# A nanobody against a Bacteroidota viral A-type inclusion protein

Let's begin with a tryptophan, the only one in this binding site, set on a helix among methionines and acidic side chains. It belongs to our target, a viral A-type inclusion protein from Bacteroidota.

The target sequence: MIKKILLPLFAFSLVMACNNEGKEEQDEQESKNEVAKTPVDSLYEEVMSGHDEVMPKMGKVRGAQARAKVLLDSISQLPLKAQEAVAGWKKDLESLVSELNNADFSMDKWMTEFKMDSAENDPGLRLKYLAGEKEKVMKVKDAVLGGLARADSLLKAKTAMQ

The starting nanobody: EVQLVESGGGLVQPGGSLRLSCAASGFTFHLYPMSWVRQAPGKGLEWVADIMVSGSFIYYVDSVKGRFTISRDNAKKSLYLQMNSLRAEDTAVYYCARQVLSGSHFGKIDHRGQGTLVTVSS

This is the structural model for those sequences.
């Protein structure tokens, strides 16, 4: 589900280059100083990590929505006495569909509204913005993971009975 | 103004290798996820690979996995695609693309370059 993270570390060999007194030494000096991340960059990566962790799961959210909707449609076609026999399960499926719809909507809304370069020239304002966005994306993550866990429990249990 | 300029395409035999480069300007490069996409003759755009802002999250379409390597250098504002074991079906115009977020890894692209042609032929 989550793909392996590939770290391309192939470019760490210092190349034997002819050193003129030109500008080629600038790249080597930059390499010496580039390892540390600013607090802004670190927070931005936390926000984006939240996004990247949730994205692979959205297909499962939509699959669970579709399965629950198919089951609800099947229930609606039963005789009334049979519908009453599964009324509790029907109510749980409706709640699950609503929960998964809200998770799906929240992810789409957050991605649409998030501005990757907001206040990029003002570190204080950008930190404040990113802190708010981290909170929002973590709530989306919780909604997606919680919805999927409930879907697994609810749909798996009923599959075993039917 | 956002600019993405691809280079490194050309004619190569099956089994050969090419390295594509993309020079970015007009935006703060390290904030954006980046992609390579391609368009084979007579076909629509196909996503090839994504690389996230830190270079830690990398994704490939299955048809190129194990043969292509995407990388970025945020200090040089550059995106790269190392293409090994090239096949005739890899023939396409390859575009460097800047992403916006979406509901998939292969997110919506808001800018791409003019492209660089890769031809794999005997």
């Amino acid at each position: 589900m989550i793909k392996k993270i590939l770290l391309p570390l192939f470019a760490f060999s210092l190349v034997m280059a002819c050193n003129n007194e030109g500008k080629e030494e600038q790249d080597e000096q930059e390499s010496k100083n580039e390892v540390a991340k600013t607090p802004v960059d670190s927070l931005y990566e936390e926000v984006m990590s939240g996004h990247d962790e949730v994205m692979p799961k959205m297909g499962k959210v939509r699959g669970a929505q579709a399965r629950a909707k198919v089951l609800l449609d099947s229930i609606s076609q039963l005789p009334l006495k049979a519908q009453e026999a599964v009324a509790g399960w029907k109510k749980d499926l409706e709640s699950l569909v609503s929960e998964l719809n809200n998770a799906d909507f929240s992810m789409d809304k957050w991605m649409t509204e998030f501005k990757m370069d907001s206040a990029e020239n003002d570190p204080g304002l950008r930190l404040k913005y990113l802190a708010g966005e981290k909170e929002k994306v973590m709530k989306v993550k919780d909604a997606v993971l919680g919805g999927l866990a409930r879907a697994d429990s609810l749909l798996k249990a009923k599959t075993a009975m039917q | 103004e956002v600019q993405l300029v691809e280079s490194g395409g050309g004619l190569v035999q099956p089994g050969g290798s090419l390295r594509l480069s993309c020079a970015a300007s007009g935006f703060t490069f390290h904030l954006y996820p980046m992609s390579w996409v391609r368009q084979a003759p007579g076909k629509g755009l196909e996503w090839v690979a994504d690389i996230m802002v830190s270079g830690s999250f990398i994704y490939y379409v299955d048809s190129v996995k194990g043969r292509f390597t995407i990388s970025r250098d945020n200090a040089k504002k550059s995106l790269y695609l190392q293409m090994n074991s090239l096949r005739a079906e890899d023939t396409a115009v390859y575009y460097c693309a800047r992403q916006v977020l979406s509901g998939s890894h292969f997110g919506k692209i808001d800018h791409r370059g003019q492209g660089t042609l890769v031809t794999v032929s005997s």

Every structure and binding outcome here came from computation rather than experiment.

At the start, the binder's CDR1 loop met target D41, Y44, M116, D117 and E120, while CDR2 lay against target Y44 and D52. From CDR3, binder L101 reached that tryptophan, W110.

## Trial 1

In the presence of V100E+S104F, predicted binding appeared greatly diminished. Binder V100 and S104 had only grazed target M116 and M55, respectively. Charge or bulk may have been unwelcome beside those methionines, but there was no reliable pose to inspect.

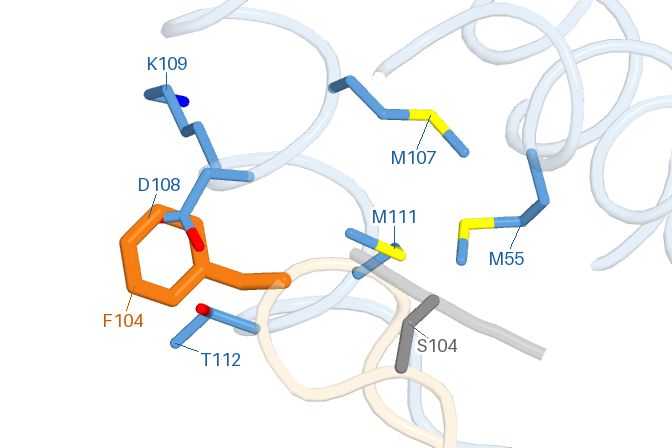
S104F on the earlier pose near target M55 and M111, with the old side chain gray, the new orange and target residues blue. Here and below, any dashes link polar atoms that lie close in one sampled model; a bond that most other predictions lack is treated as absent in the text.

## Trial 2

Once M52R+Q99F was introduced, the nanobody became a weaker binder in the prediction. Binder R52 traded packing against target D52 for a salt bridge, while position 99 still just brushed target M116. The pose shifted, so perhaps the charge pair cost some fit.

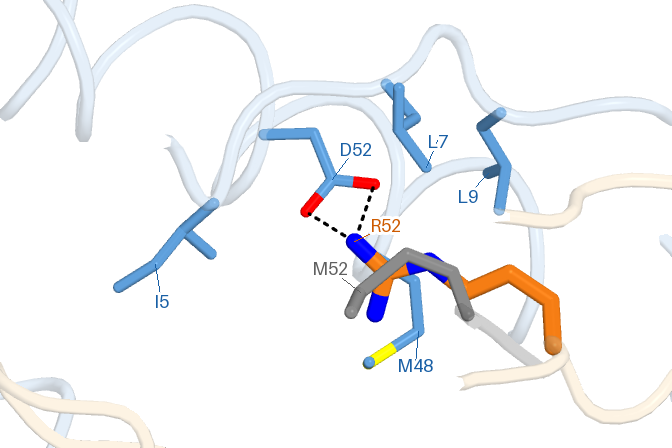
M52R with target M48 and D52.

## Trial 3

Here's what H30K+P33L+Q99A+G103Y did: it raised predicted affinity, giving us a new best design so far. Where glycine had offered little, binder Y103 packed against target M55, M58, R62, M107, D108 and M111 and hydrogen-bonded to D104. Binder K30 turned a hydrogen bond with target D41 into a salt bridge, while positions 33 and 99 kept their contacts. The tyrosine seemed a plausible contributor, but no change was tested alone.

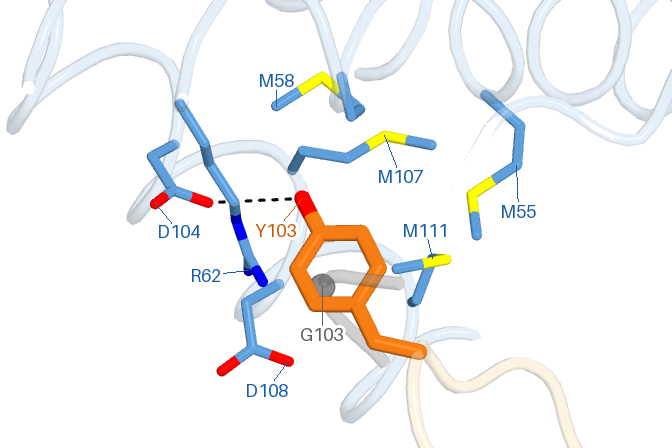
G103Y with target M55, R62, D104 and M107.

## Trial 4

With S54K+S56Y+L101I+S102F present, modelled binding fell sharply. Binder L101 had nestled against target H51, W110, M111, F114 and M116, whereas the other replaced residues had made little contact. Crowding in CDR3 was one possibility, though no dependable pose emerged.

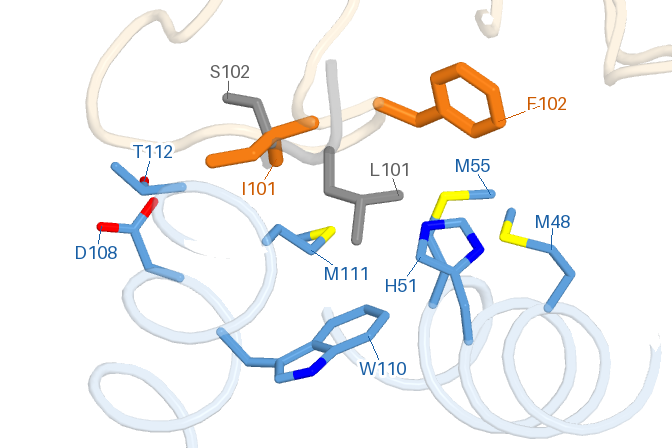
L101I+S102F with target H51, W110 and M111.

## Trial 5

Once G55N+I58Y+L101I+Y103E went in, the nanobody was predicted to bind more weakly. Binder I101 kept leucine's partners, and positions 55 and 58 made no lasting contact. Binder E103, however, lost tyrosine's packing and approached target D108, suggesting repulsion between acids.

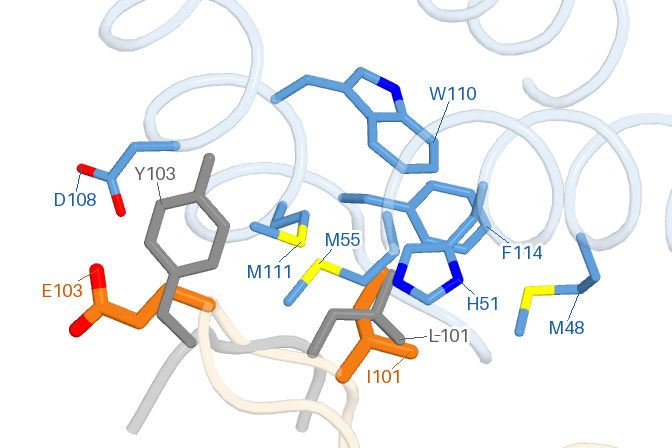
L101I+Y103E with target D108, W110 and M111.

## Trial 6

T28V+M52L lowered the computed affinity. Binder V28 rested against target E120 but lacked the hydroxyl for threonine's hydrogen bond. Binder 52 went from skimming target H51 to packing against M48. The lost bond may have mattered, although the nanobody also adopted a different pose.

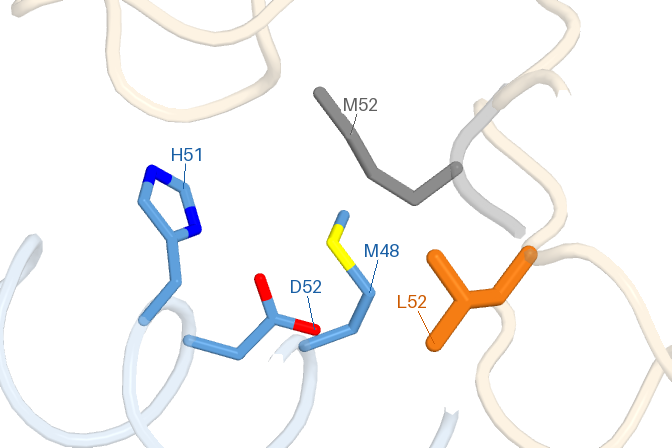
M52L with target M48, H51 and D52.

## Trial 7

In the presence of I58W+Y103E, predicted binding appeared diminished. Binder 58 still had no steady partner. Binder E103 formed a salt bridge with target R62, but sat near the acidic D104 and D108 and gave up most of tyrosine's packing. Those costs probably outweighed the bridge.

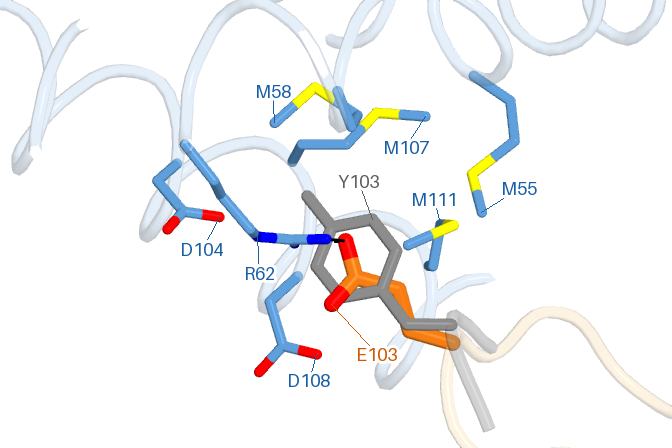
Y103E with target R62, D104 and D108.

## Trial 8

Once L31R+Y32L+S54K+Y59Q was introduced, we had a far weaker predicted binder. Binder L31 and Y32 had held target Y44, M116 and D117 through packing and hydrogen bonds, while S54 and Y59 had no stable contacts. That suggested damage to CDR1, but the variant could not be placed reliably.

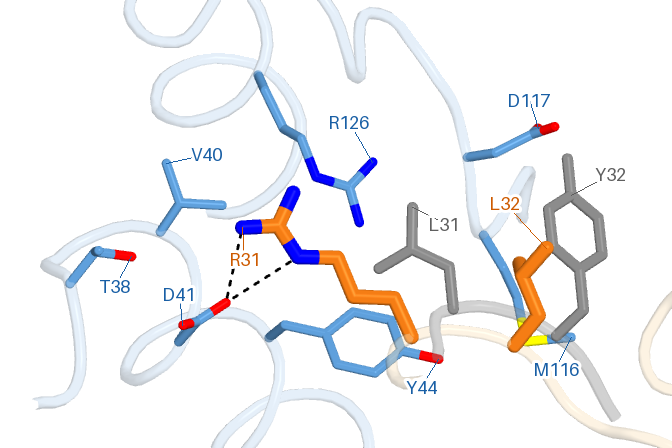
L31R+Y32L with target Y44, M116 and D117.

## Trial 9

Here's what V53L+S56A+Y59Q+L101M did: it lowered expected affinity. Binder M101 kept leucine's partners and added target M48, which binder M52 also picked up. Binder L53 exchanged target M48 for E45, and positions 56 and 59 stayed unengaged. These contacts did not clearly explain the loss.

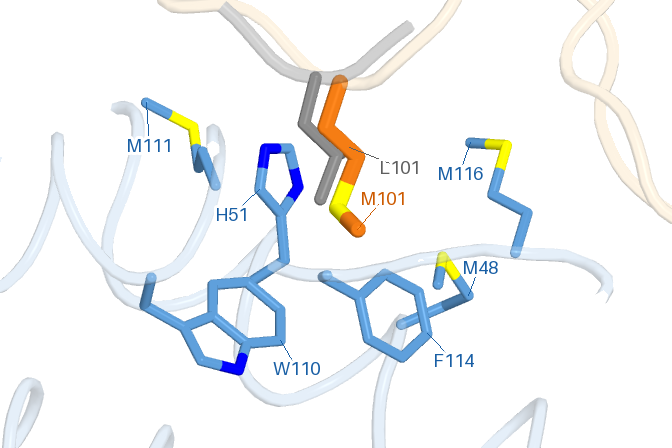
L101M with target M48, W110 and F114.

## Trial 10

With L31D+L101D, computed binding appeared much diminished, and no trustworthy pose remained. The binder's leucines had covered target Y44 and the patch around W110. Aspartate is short and costly to bury, so it probably suited those surfaces poorly.

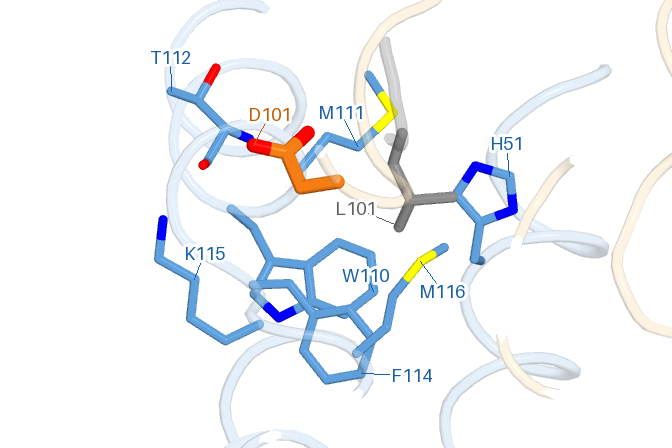
L101D on the earlier pose near target W110, M111 and F114.

## Trial 11

Once T28R+K30H+I58M+Y103R went in, the nanobody became a much weaker binder in the model. Binder T28, K30 and Y103 had bonded to target E120, D41 and D104, respectively. With all three replaced and the pose uncertain, no single change could be blamed.

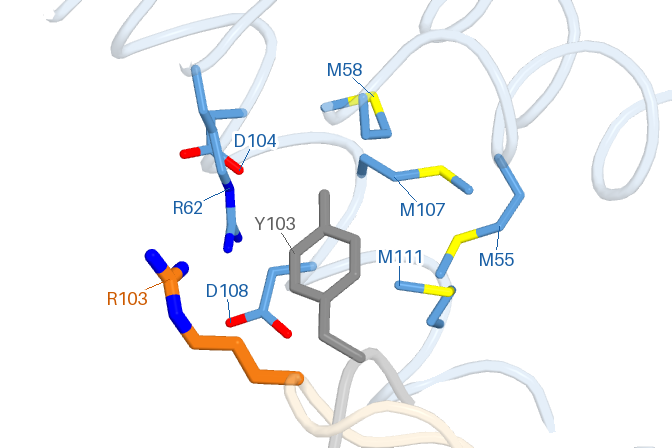
Y103R on the earlier pose near target R62, D104 and D108.

## Trial 12

S102G+Y103R raised predicted affinity, and this became the best design so far. Binder R103 traded most of tyrosine's packing for salt bridges with target D104 and D108, despite the like-charged R62 nearby. The pose shifted, and binder S54 gained a hydrogen bond to target D52. Binder G102 made only glancing contact, as serine had, but its flexibility may have helped the loop settle.

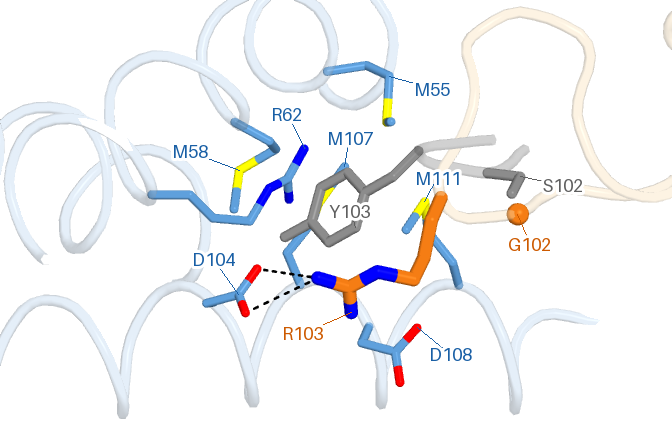
S102G+Y103R with target R62, D104 and D108.

## Trial 13

In the presence of L33P+R103Y, predicted binding appeared essentially unaffected, so the pair was not kept. Binder P33 packed more fully against target M116, and Y103 regained the methionine patch and hydrogen bonding to target D104. These gains perhaps balanced losing the salt bridges and binder S54's hydrogen bond.

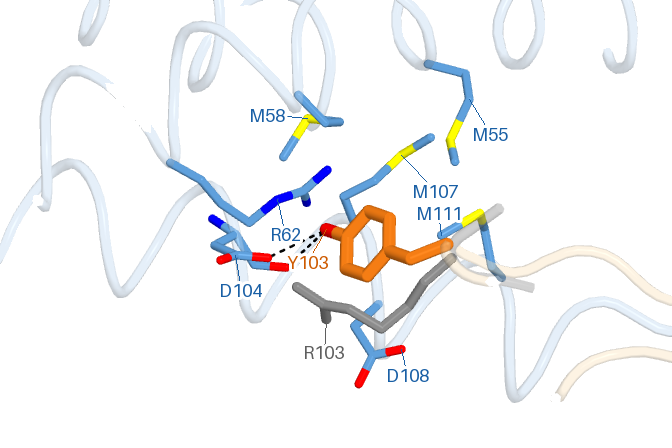
R103Y with target M58, D104 and M107.

## Trial 14

Once L33P+V53I+S56K+R103Y was introduced, the nanobody became a tighter predicted binder and the best design so far. Binder P33 and Y103 behaved as in the previous trial, which pointed to V53I+S56K as the difference. Binder I53 kept valine's partners, target Y44 and M48, and K56 found no steady contact. Snugger packing or distant attraction to the acidic site might have helped, but the contacts did not settle it.

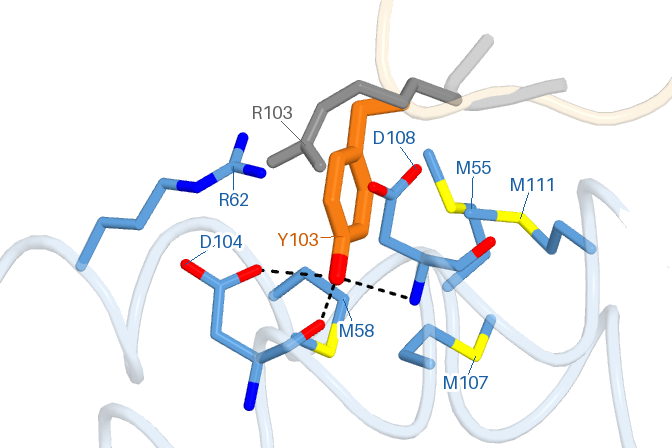
R103Y with target M55, D104 and M111.

## Trial 15

Here's what K30R+F57N did: it left predicted affinity about unchanged, and neither change was carried forward. Binder R30 preserved the salt bridge to target D41. Binder N57 still lay against target D52 but lost P56, apparently at little net cost.

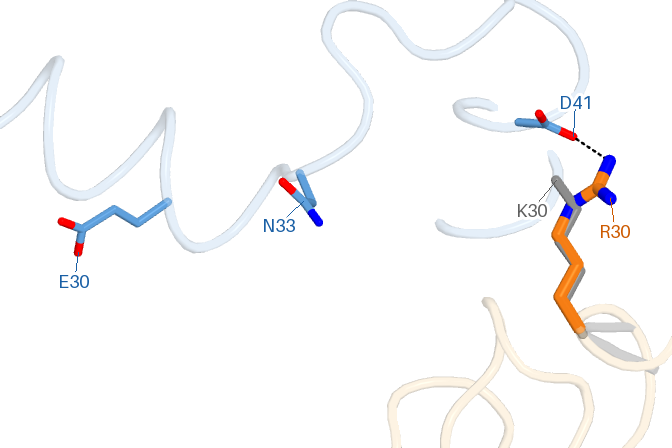
K30R with target E30, N33 and D41.

## What this target wants

The best design overall came from trial 14 and was predicted to bind far better than the start. It carried H30K+V53I+S56K+Q99A+S102G+G103Y.

Its sequence: EVQLVESGGGLVQPGGSLRLSCAASGFTFKLYPMSWVRQAPGKGLEWVADIMISGKFIYYVDSVKGRFTISRDNAKKSLYLQMNSLRAEDTAVYYCARAVLGYSHFGKIDHRGQGTLVTVSS

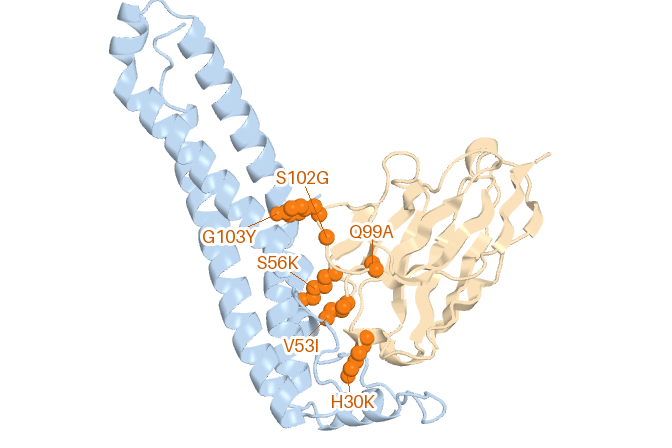
The final complex, with the target pale blue, the binder pale orange and side chains that differ from the start as orange spheres.

So what did the predictions favor? In CDR3, they favored leucine at binder 101 against target W110 and its hydrophobic neighbors. At binder 103, tyrosine covered the target's methionines while bonding to D104, and arginine, alongside binder G102, offered an alternative that paired with the target's acids.

In CDR1, they favored a hydrogen-bonding side chain at 28 for target E120, a positive one at 30 for target D41, and binder L31 and Y32 against target Y44, M116 and D117. In CDR2, they favored isoleucine at 53, against target Y44 and M48, together with lysine at 56.

As for what to avoid, every variant with an acid at binder 31, 100, 101 or 103 fared worse, as did those with phenylalanine at 99, 102 or 104 or any replacement of L101. Each came with other changes, so take these as cautions rather than isolated effects.